The target was a DUF7344 domain-containing protein from Halobacteria, and the sequence used may be just one domain of it. The binder was a minibinder of 77 residues.

Target sequence: MPEFDREFHTDEWSQTIVDYLADADNGTASLDDLVEHIIEQETHAVAPDREAVSYEVVHVCLPTLAENGVVEFNELTETIEYRTPSAR

Starting binder: PRRLEELIRRLRARPEPPSPQVERRIESFYRFQSFAAREIERMRREGAPREDIEYAADQVEFALDHFQGFLERLLAQ

Folding the sequences together gives this model.
């Protein structure tokens, strides 16, 4: 039964996204960059496939971060910008 | 869901049809719904804690509300 945990990784992957953007040049990234980074950081015994990561990131993680004012997500260009109090 | 399908129908009925990018977003959302439904059913079948199933369902509901808002904004333009 140990494989029931973490069917949805929204909180974990949202934090990974924020950490990535905070270190990225100009605080920007593409959707593909974020998905690849999440996969590279994954330490679970059963790694999620890329399609599953992409769906949750696009439809849950990024919308949540955008509604909280943490990122700006352009859904049509699939470009993400970190929103900080000062544009550094 | 009746609301989502109505919004998509209204968008496609406009004199200027939705862009390919908008159509890709619609398809992506339906695929996400199918993926999420299968994962939630698997969680139930495998006896996942009820709290975890409810959390997953809440994320799907959030995603739906968000996507409908996106379509409503497109219709308002």
């Amino acid at each position: 039964m140990p494989e029931f945990d973490r069917e949805f990784h929204t909180d974990e992957w949202s934090q990974t996204i924020v950490d990535y953007l905070a270190d990225a040049d100009n605080g920007t990234a593409s959707l593909d960059d974020l998905v690849e980074h999440i996969i590279e950081q994954e330490t679970h015994a059963v790694a999620p496939d890329r399609e599953a990561v992409s769906y949750e990131v696009v439809h849950v993680c990024l919308p949540t971060l955008a509604e909280n004012g943490v990122v700006e997500f352009n859904e049509l260009t699939e470009t993400i910008e970190y929103r900080t109090p000062s544009a550094r | 869901p009746r609301r989502l399908e109505e919004l998509i129908r209204r968008l496609r009925a406009r004199p200027e049809p939705p862009s390919p990018q908008v159509e890709r977003r619609i398809e992506s959302f339906y695929r996400f719904q199918s993926f999420a439904a299968r994962e939630i059913e698997r969680m139930r079948r495998e006896g996942a804690p009820r709290e975890d199933i409810e959390y997953a369902a809440d994320q799907v509901e959030f995603a739906l509300d968000h996507f409908q808002g996106f379509l409503e904004r497109l219709l308002a333009q």

The site centered on a helical stretch of the target bearing Y55, H59, V60, P63 and E67, flanked by E7, F8 and D11 on one side and E75 and L76 on the other. The binder faced it with its second and third helices.

All structures and binding effects described here were predicted by computation, and none was measured. Each step mutated the parent sequence, meaning the best binder up to that point, and was compared with it.

## Step 1: V22N

The binder's V22, in helix 2, only grazed the target's L76. V22N appeared to leave predicted affinity lower, and the parent sequence was kept.

The asparagine still grazed L76. Elsewhere, the binder's Q21 and R25 gained hydrogen bonds to the target's backbone, but its S28 lost one to the target's H59, and its H66 lost one to the target's E67. The cost may have come from this shift across the interface.

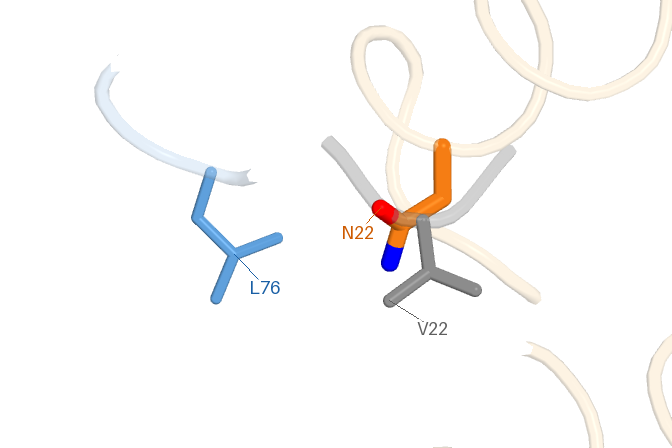
V22N beside the target's L76, with the old side chain gray, the new one orange and target residues blue. Dashes in these pictures mark polar contacts in a single prediction; the discussion ignores those that don't recur across predictions.

## Step 2: H66V

In helix 3, the binder's H66 rested on the target's P63 and hydrogen-bonded to E67 and E75. The H66V substitution sharply reduced predicted affinity and was discarded.

Valine kept the P63 contact but reached neither glutamate, and a new salt bridge from the binder's R73 to the target's E75 did not compensate. A short, branched side chain probably covered too little of this patch.

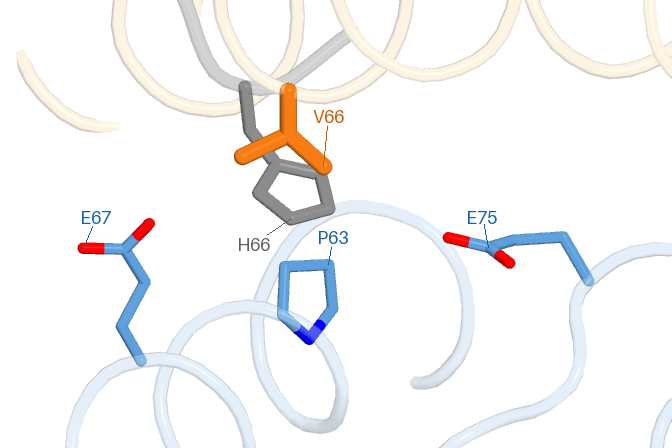
H66V with the target's P63, E67 and E75.

## Step 3: F32I+A56T

The binder's F32, in helix 2, lay against the target's Y55, H59 and V60, while its A56, in helix 3, touched the target's F8. As a result of F32I+A56T, much of the predicted affinity was lost, and the pair was dropped.

The variant could not be placed on the target with confidence. Removing a central ring or crowding F8 with threonine could each have been responsible.

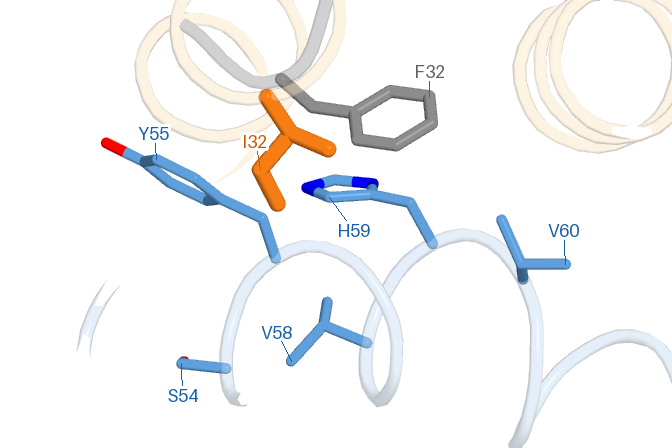
F32I, laid onto the earlier design's pose, with the target's S54, Y55, V58, H59 and V60.

## Step 4: E46I+A63L

The binder's E46, in helix 2, sat near the like-charged E7 of the target, and its A63, in helix 3, lay against the target's H59. The computed effect of E46I+A63L was strongly unfavorable for binding, so the parent sequence stood.

No reliable binding mode emerged. Leucine may have been too large for the space beside H59, although neither mutation was tested alone.

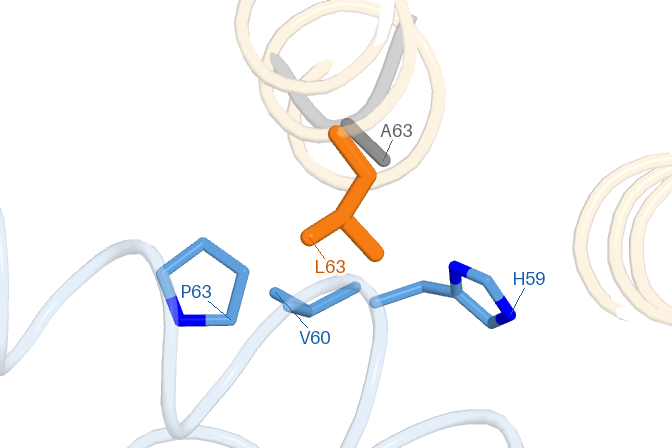
A63L, laid onto the earlier design's pose, with the target's H59, V60 and P63.

## Step 5: F32H+Y55Q

This step changed the binder's F32, which lay on the target's Y55, H59 and V60, and the binder's own Y55, in helix 3, which hydrogen-bonded to the target's D11. Following F32H+Y55Q, the binder was predicted to bind far more weakly, and neither mutation was kept.

The modelled complex was again uncertain. Histidine is smaller and more polar than phenylalanine, and glutamine has less reach than tyrosine, so either could have undermined the fit.

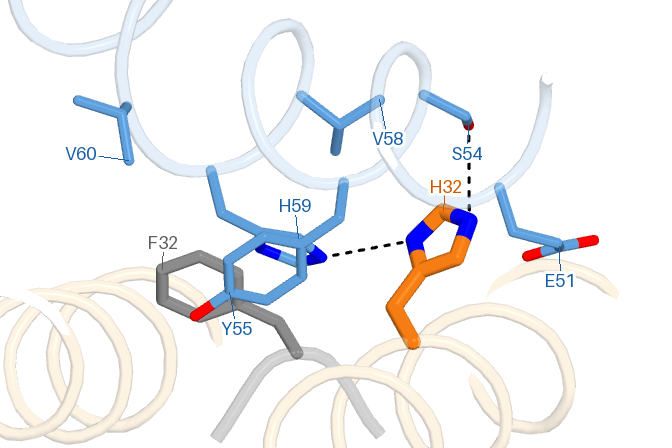
F32H with the target's E51, S54, Y55, V58, H59 and V60.

## Step 6: E46R

E46R reversed the charge of the binder glutamate near the target's E7. It seemed to leave predicted affinity about where it was, and was not carried forward.

The arginine did form a salt bridge with E7, and the binder's R25 gained a hydrogen bond to the backbone of the target's E75. Ion pairs at the rim of an interface compete with water, which may explain the lack of benefit.

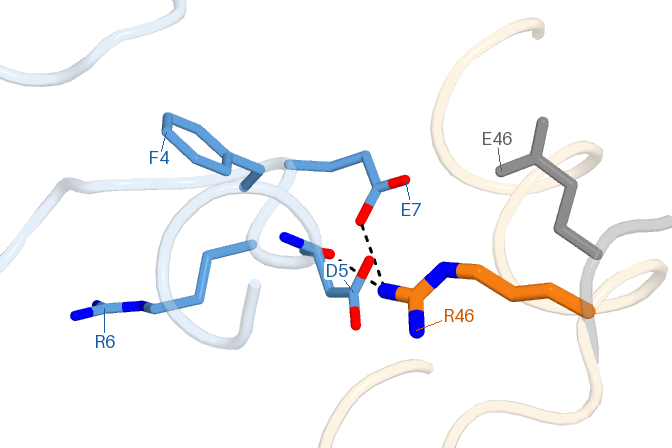
E46R with the target's F4, D5, R6 and E7.

## Step 7: F35Y+H66Y

The binder's F35, in helix 2, contacted the target's A52 and Y55, and its H66 spanned the target's P63, E67 and E75. The double substitution enhanced predicted affinity, and the variant became the parent sequence.

The new Y35 kept the phenylalanine's contacts. The new Y66 lay across P63, E67 and E75 and retained the hydrogen bond to E75. The binder's V60 also met the target's F8, its R73 paired with the target's E75, and its E46 no longer sat near the target's E7. Broader coverage by the larger ring at 66 was a plausible cause, but the credit belonged to the pair.

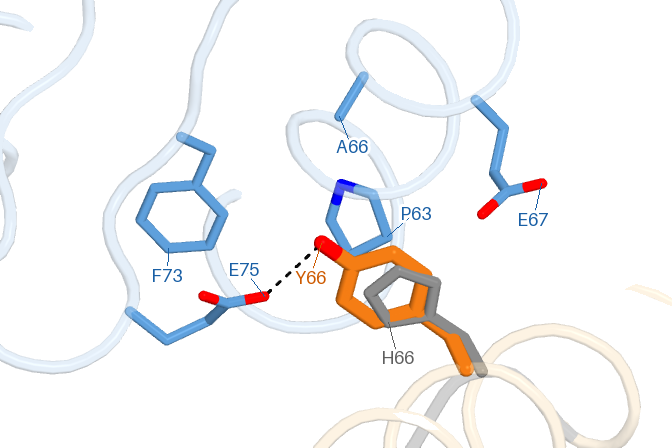
H66Y with the target's P63, A66, E67, F73 and E75.

## Step 8: S28H

The binder's S28, in helix 2, hydrogen-bonded to the target's H59. As a result of S28H, predicted affinity rose, and the mutation joined the parent sequence.

Histidine kept a hydrogen bond to H59, added one to the target's S54, and settled against S54, Y55 and V58. The binder's Y35 also gained a hydrogen bond to the target's E56, and its Q59 reached the target's F8. The imidazole ring probably filled space that serine had left empty while preserving its polar role.

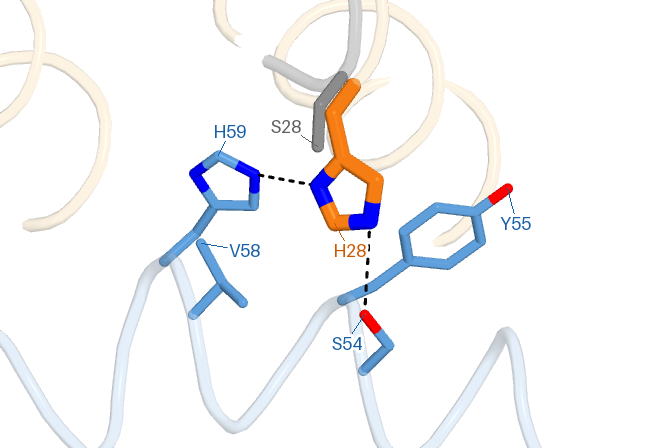
S28H with the target's S54, Y55, V58 and H59.

## Step 9: E16P

The binder's E16 lay in a loop and made no lasting contact with the target. The computed effect of E16P was essentially neutral for binding, and it was not adopted.

Proline made no lasting contact either. Any stiffening of the loop apparently mattered little so far from the site.

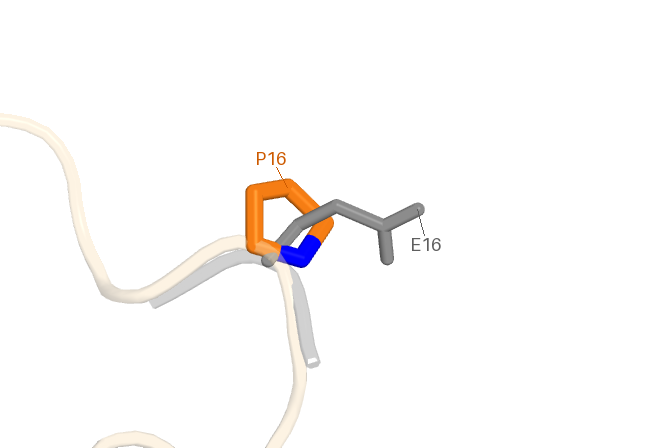
E16P, with no target residue near enough to be drawn.

## Step 10: F70S

The binder's F70, in helix 3, covered the target's E75 and L76. Following F70S, the binder was predicted to bind much more weakly, and the parent sequence was retained.

The prediction no longer settled on a trustworthy complex. Serine, small and polar, presumably could not replace the nonpolar bulk that supported this end of the interface.

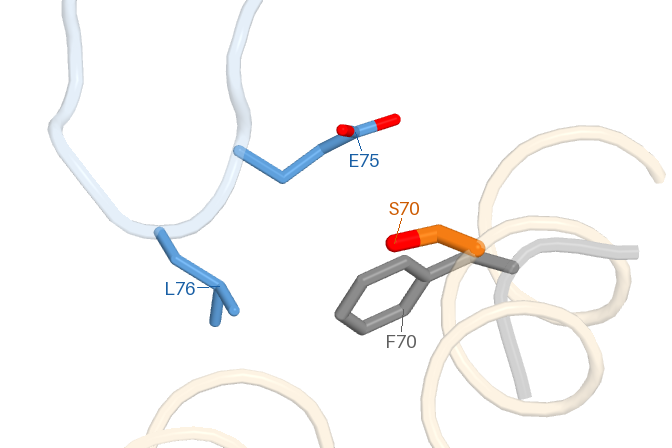
F70S, laid onto the earlier design's pose, with the target's E75 and L76.

## Step 11: V60A

The binder's V60, in helix 3, touched the target's F8. V60A seemed to leave predicted affinity unchanged, and valine stayed.

Alanine lost steady contact with the target. The binder's A56 and Q59 had also been touching F8, so valine's contribution may have been redundant.

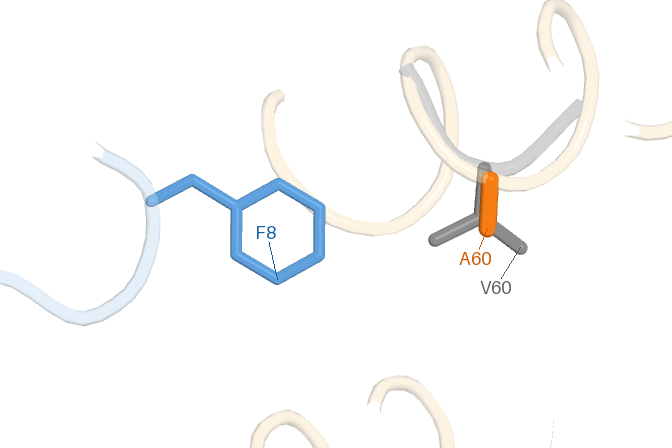
V60A beside the target's F8.

## Step 12: E39W

The binder's E39, in helix 2, had started near the target's E7 and by now rested against F8. The E39W substitution greatly reduced predicted affinity and was set aside.

With no dependable arrangement of the two proteins, there were no new contacts to read. The large, rigid indole may not have fitted against the target's loop.

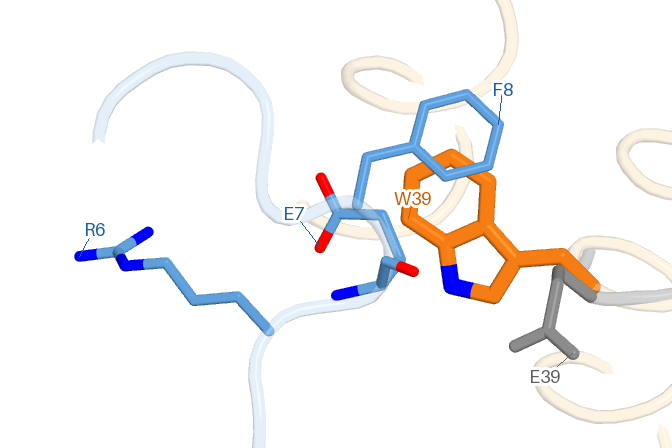
E39W, laid onto the earlier design's pose, with the target's R6, E7 and F8.

## Step 13: F29W+Y66F

The binder's F29, in helix 2, leaned on the target's H59, while its Y66 lay on the target's P63 and E67 and hydrogen-bonded to E75. As a result of F29W+Y66F, predicted affinity was neither gained nor lost to any real degree, and the parent sequence remained.

Tryptophan kept the H59 contact, and phenylalanine kept only P63. Unless the mutations offset each other, the hydroxyl at 66 was dispensable. Set beside H66V, this suggested that the ring mattered more than the hydrogen bond.

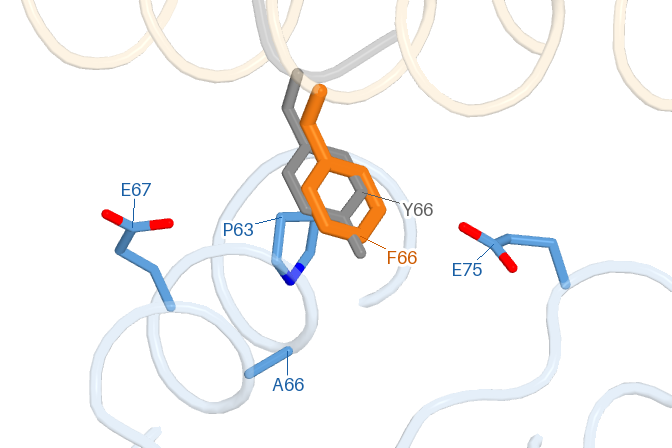
Y66F with the target's P63, A66, E67 and E75.

## Step 14: E39L

E39L replaced the binder glutamate resting on the target's F8. Its computed effect was favorable for binding, and it entered the parent sequence.

Leucine packed against the target's R6, E7 and F8. It probably offered the loop a nonpolar surface and removed a negative charge near E7, without the bulk of tryptophan.

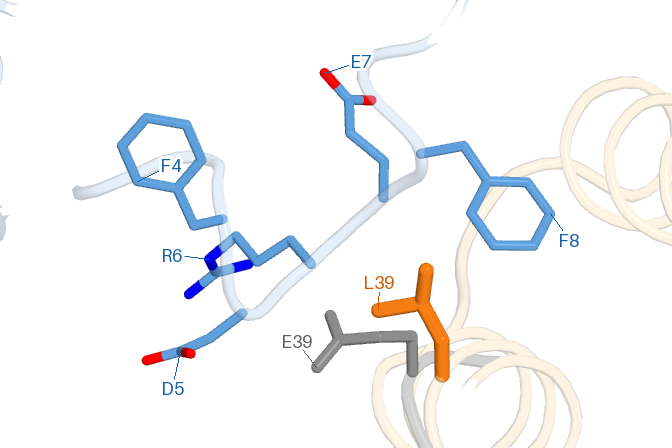
E39L with the target's F4, D5, R6, E7 and F8.

## Step 15: H28L+Y55F

The binder's H28 hydrogen-bonded to the target's S54 and H59 and lay against Y55 and V58, while the binder's Y55 hydrogen-bonded to the target's D11. Following H28L+Y55F, predicted binding was far weaker, and both mutations were discarded.

Leucine only brushed the target's Y55 and H59, and phenylalanine made no steady contact. Neither side chain could form hydrogen bonds, which likely explained the loss, though their shares could not be separated.

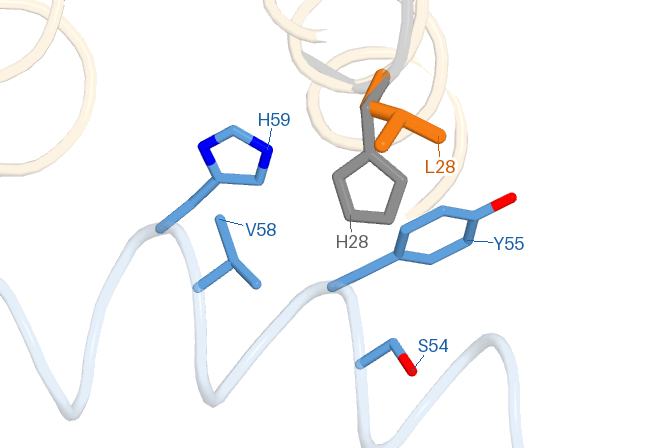
H28L with the target's S54, Y55, V58 and H59.

## Step 16: F70L

F70L changed the binder ring covering the target's E75 and L76. It appeared to leave predicted affinity much as it was, and phenylalanine was kept.

Leucine contacted E75 alone, while the binder's V22 closed onto the target's L76 and its Y66 onto E75. Together with F70S, this implied a need for hydrophobic bulk that did not have to be aromatic.

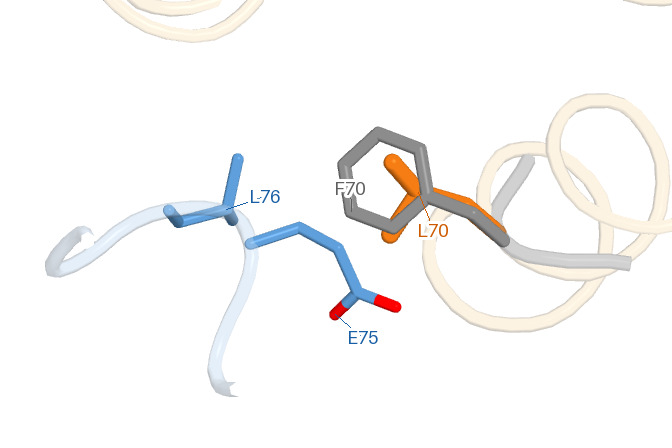
F70L with the target's E75 and L76.

## Step 17: F32Y

The binder's F32 still lay against the target's Y55, H59 and V60. The F32Y substitution was about neutral for predicted affinity and was not taken up.

Tyrosine made the same contacts. Around the target's F8, the binder's I40 and M43 moved in as its Q59 and V60 drew away. Preserving the six-membered ring probably sufficed, with the hydroxyl adding nothing evident.

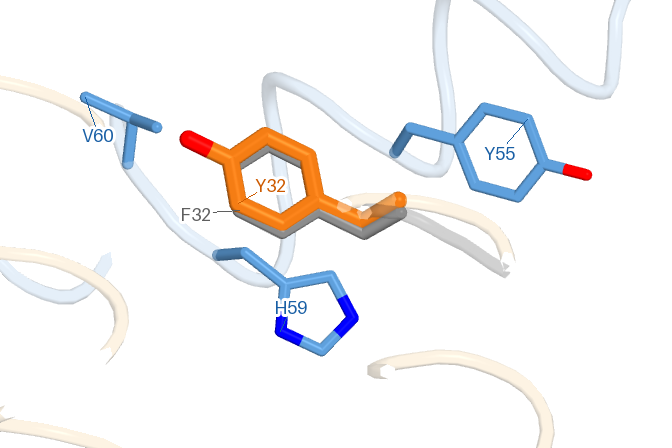
F32Y with the target's Y55, H59 and V60.

## The resulting binder

The best design came from step 14 and carried S28H, F35Y, E39L and H66Y. It was predicted to bind far better than the starting binder, with a confidently modelled interface.

Final binder: PRRLEELIRRLRARPEPPSPQVERRIEHFYRFQSYAARLIERMRREGAPREDIEYAADQVEFALDYFQGFLERLLAQ

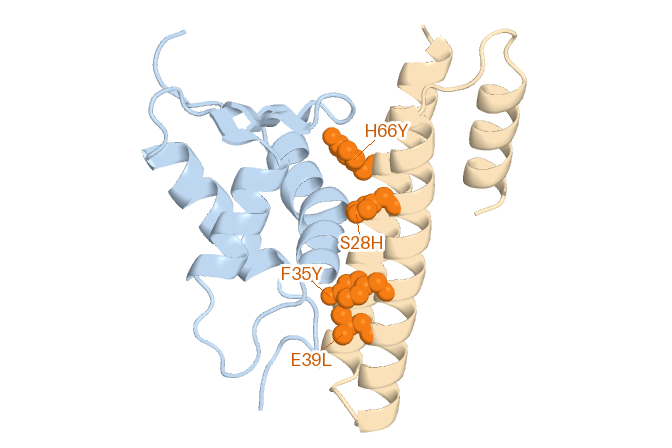
The whole final complex, with the target pale blue, the binder pale orange and side chains that differ from the start as orange spheres.

## What this target wants

Along the target's central helical stretch, the predictions favored rings: histidine at binder position 28, hydrogen-bonding to the target's S54 and H59; phenylalanine or tyrosine at 32, over the target's Y55, H59 and V60; and an aromatic residue at 66, over the target's P63. Tyrosines at 35 and 66 were favored as a pair. On the flanks, the predictions favored leucine at 39, against the target's R6 to F8, and phenylalanine or leucine at 70, beside the target's E75.

They argued against valine at 66, serine at 70, tryptophan at 39 and, less strongly, asparagine at 22. Evidence from paired mutations alone also suggested keeping the binder's A56 and A63 small and preserving its Y55 for the hydrogen bond to the target's D11. Reversing the charge at binder position 46, trimming 60 and placing proline at 16 brought no predicted gain.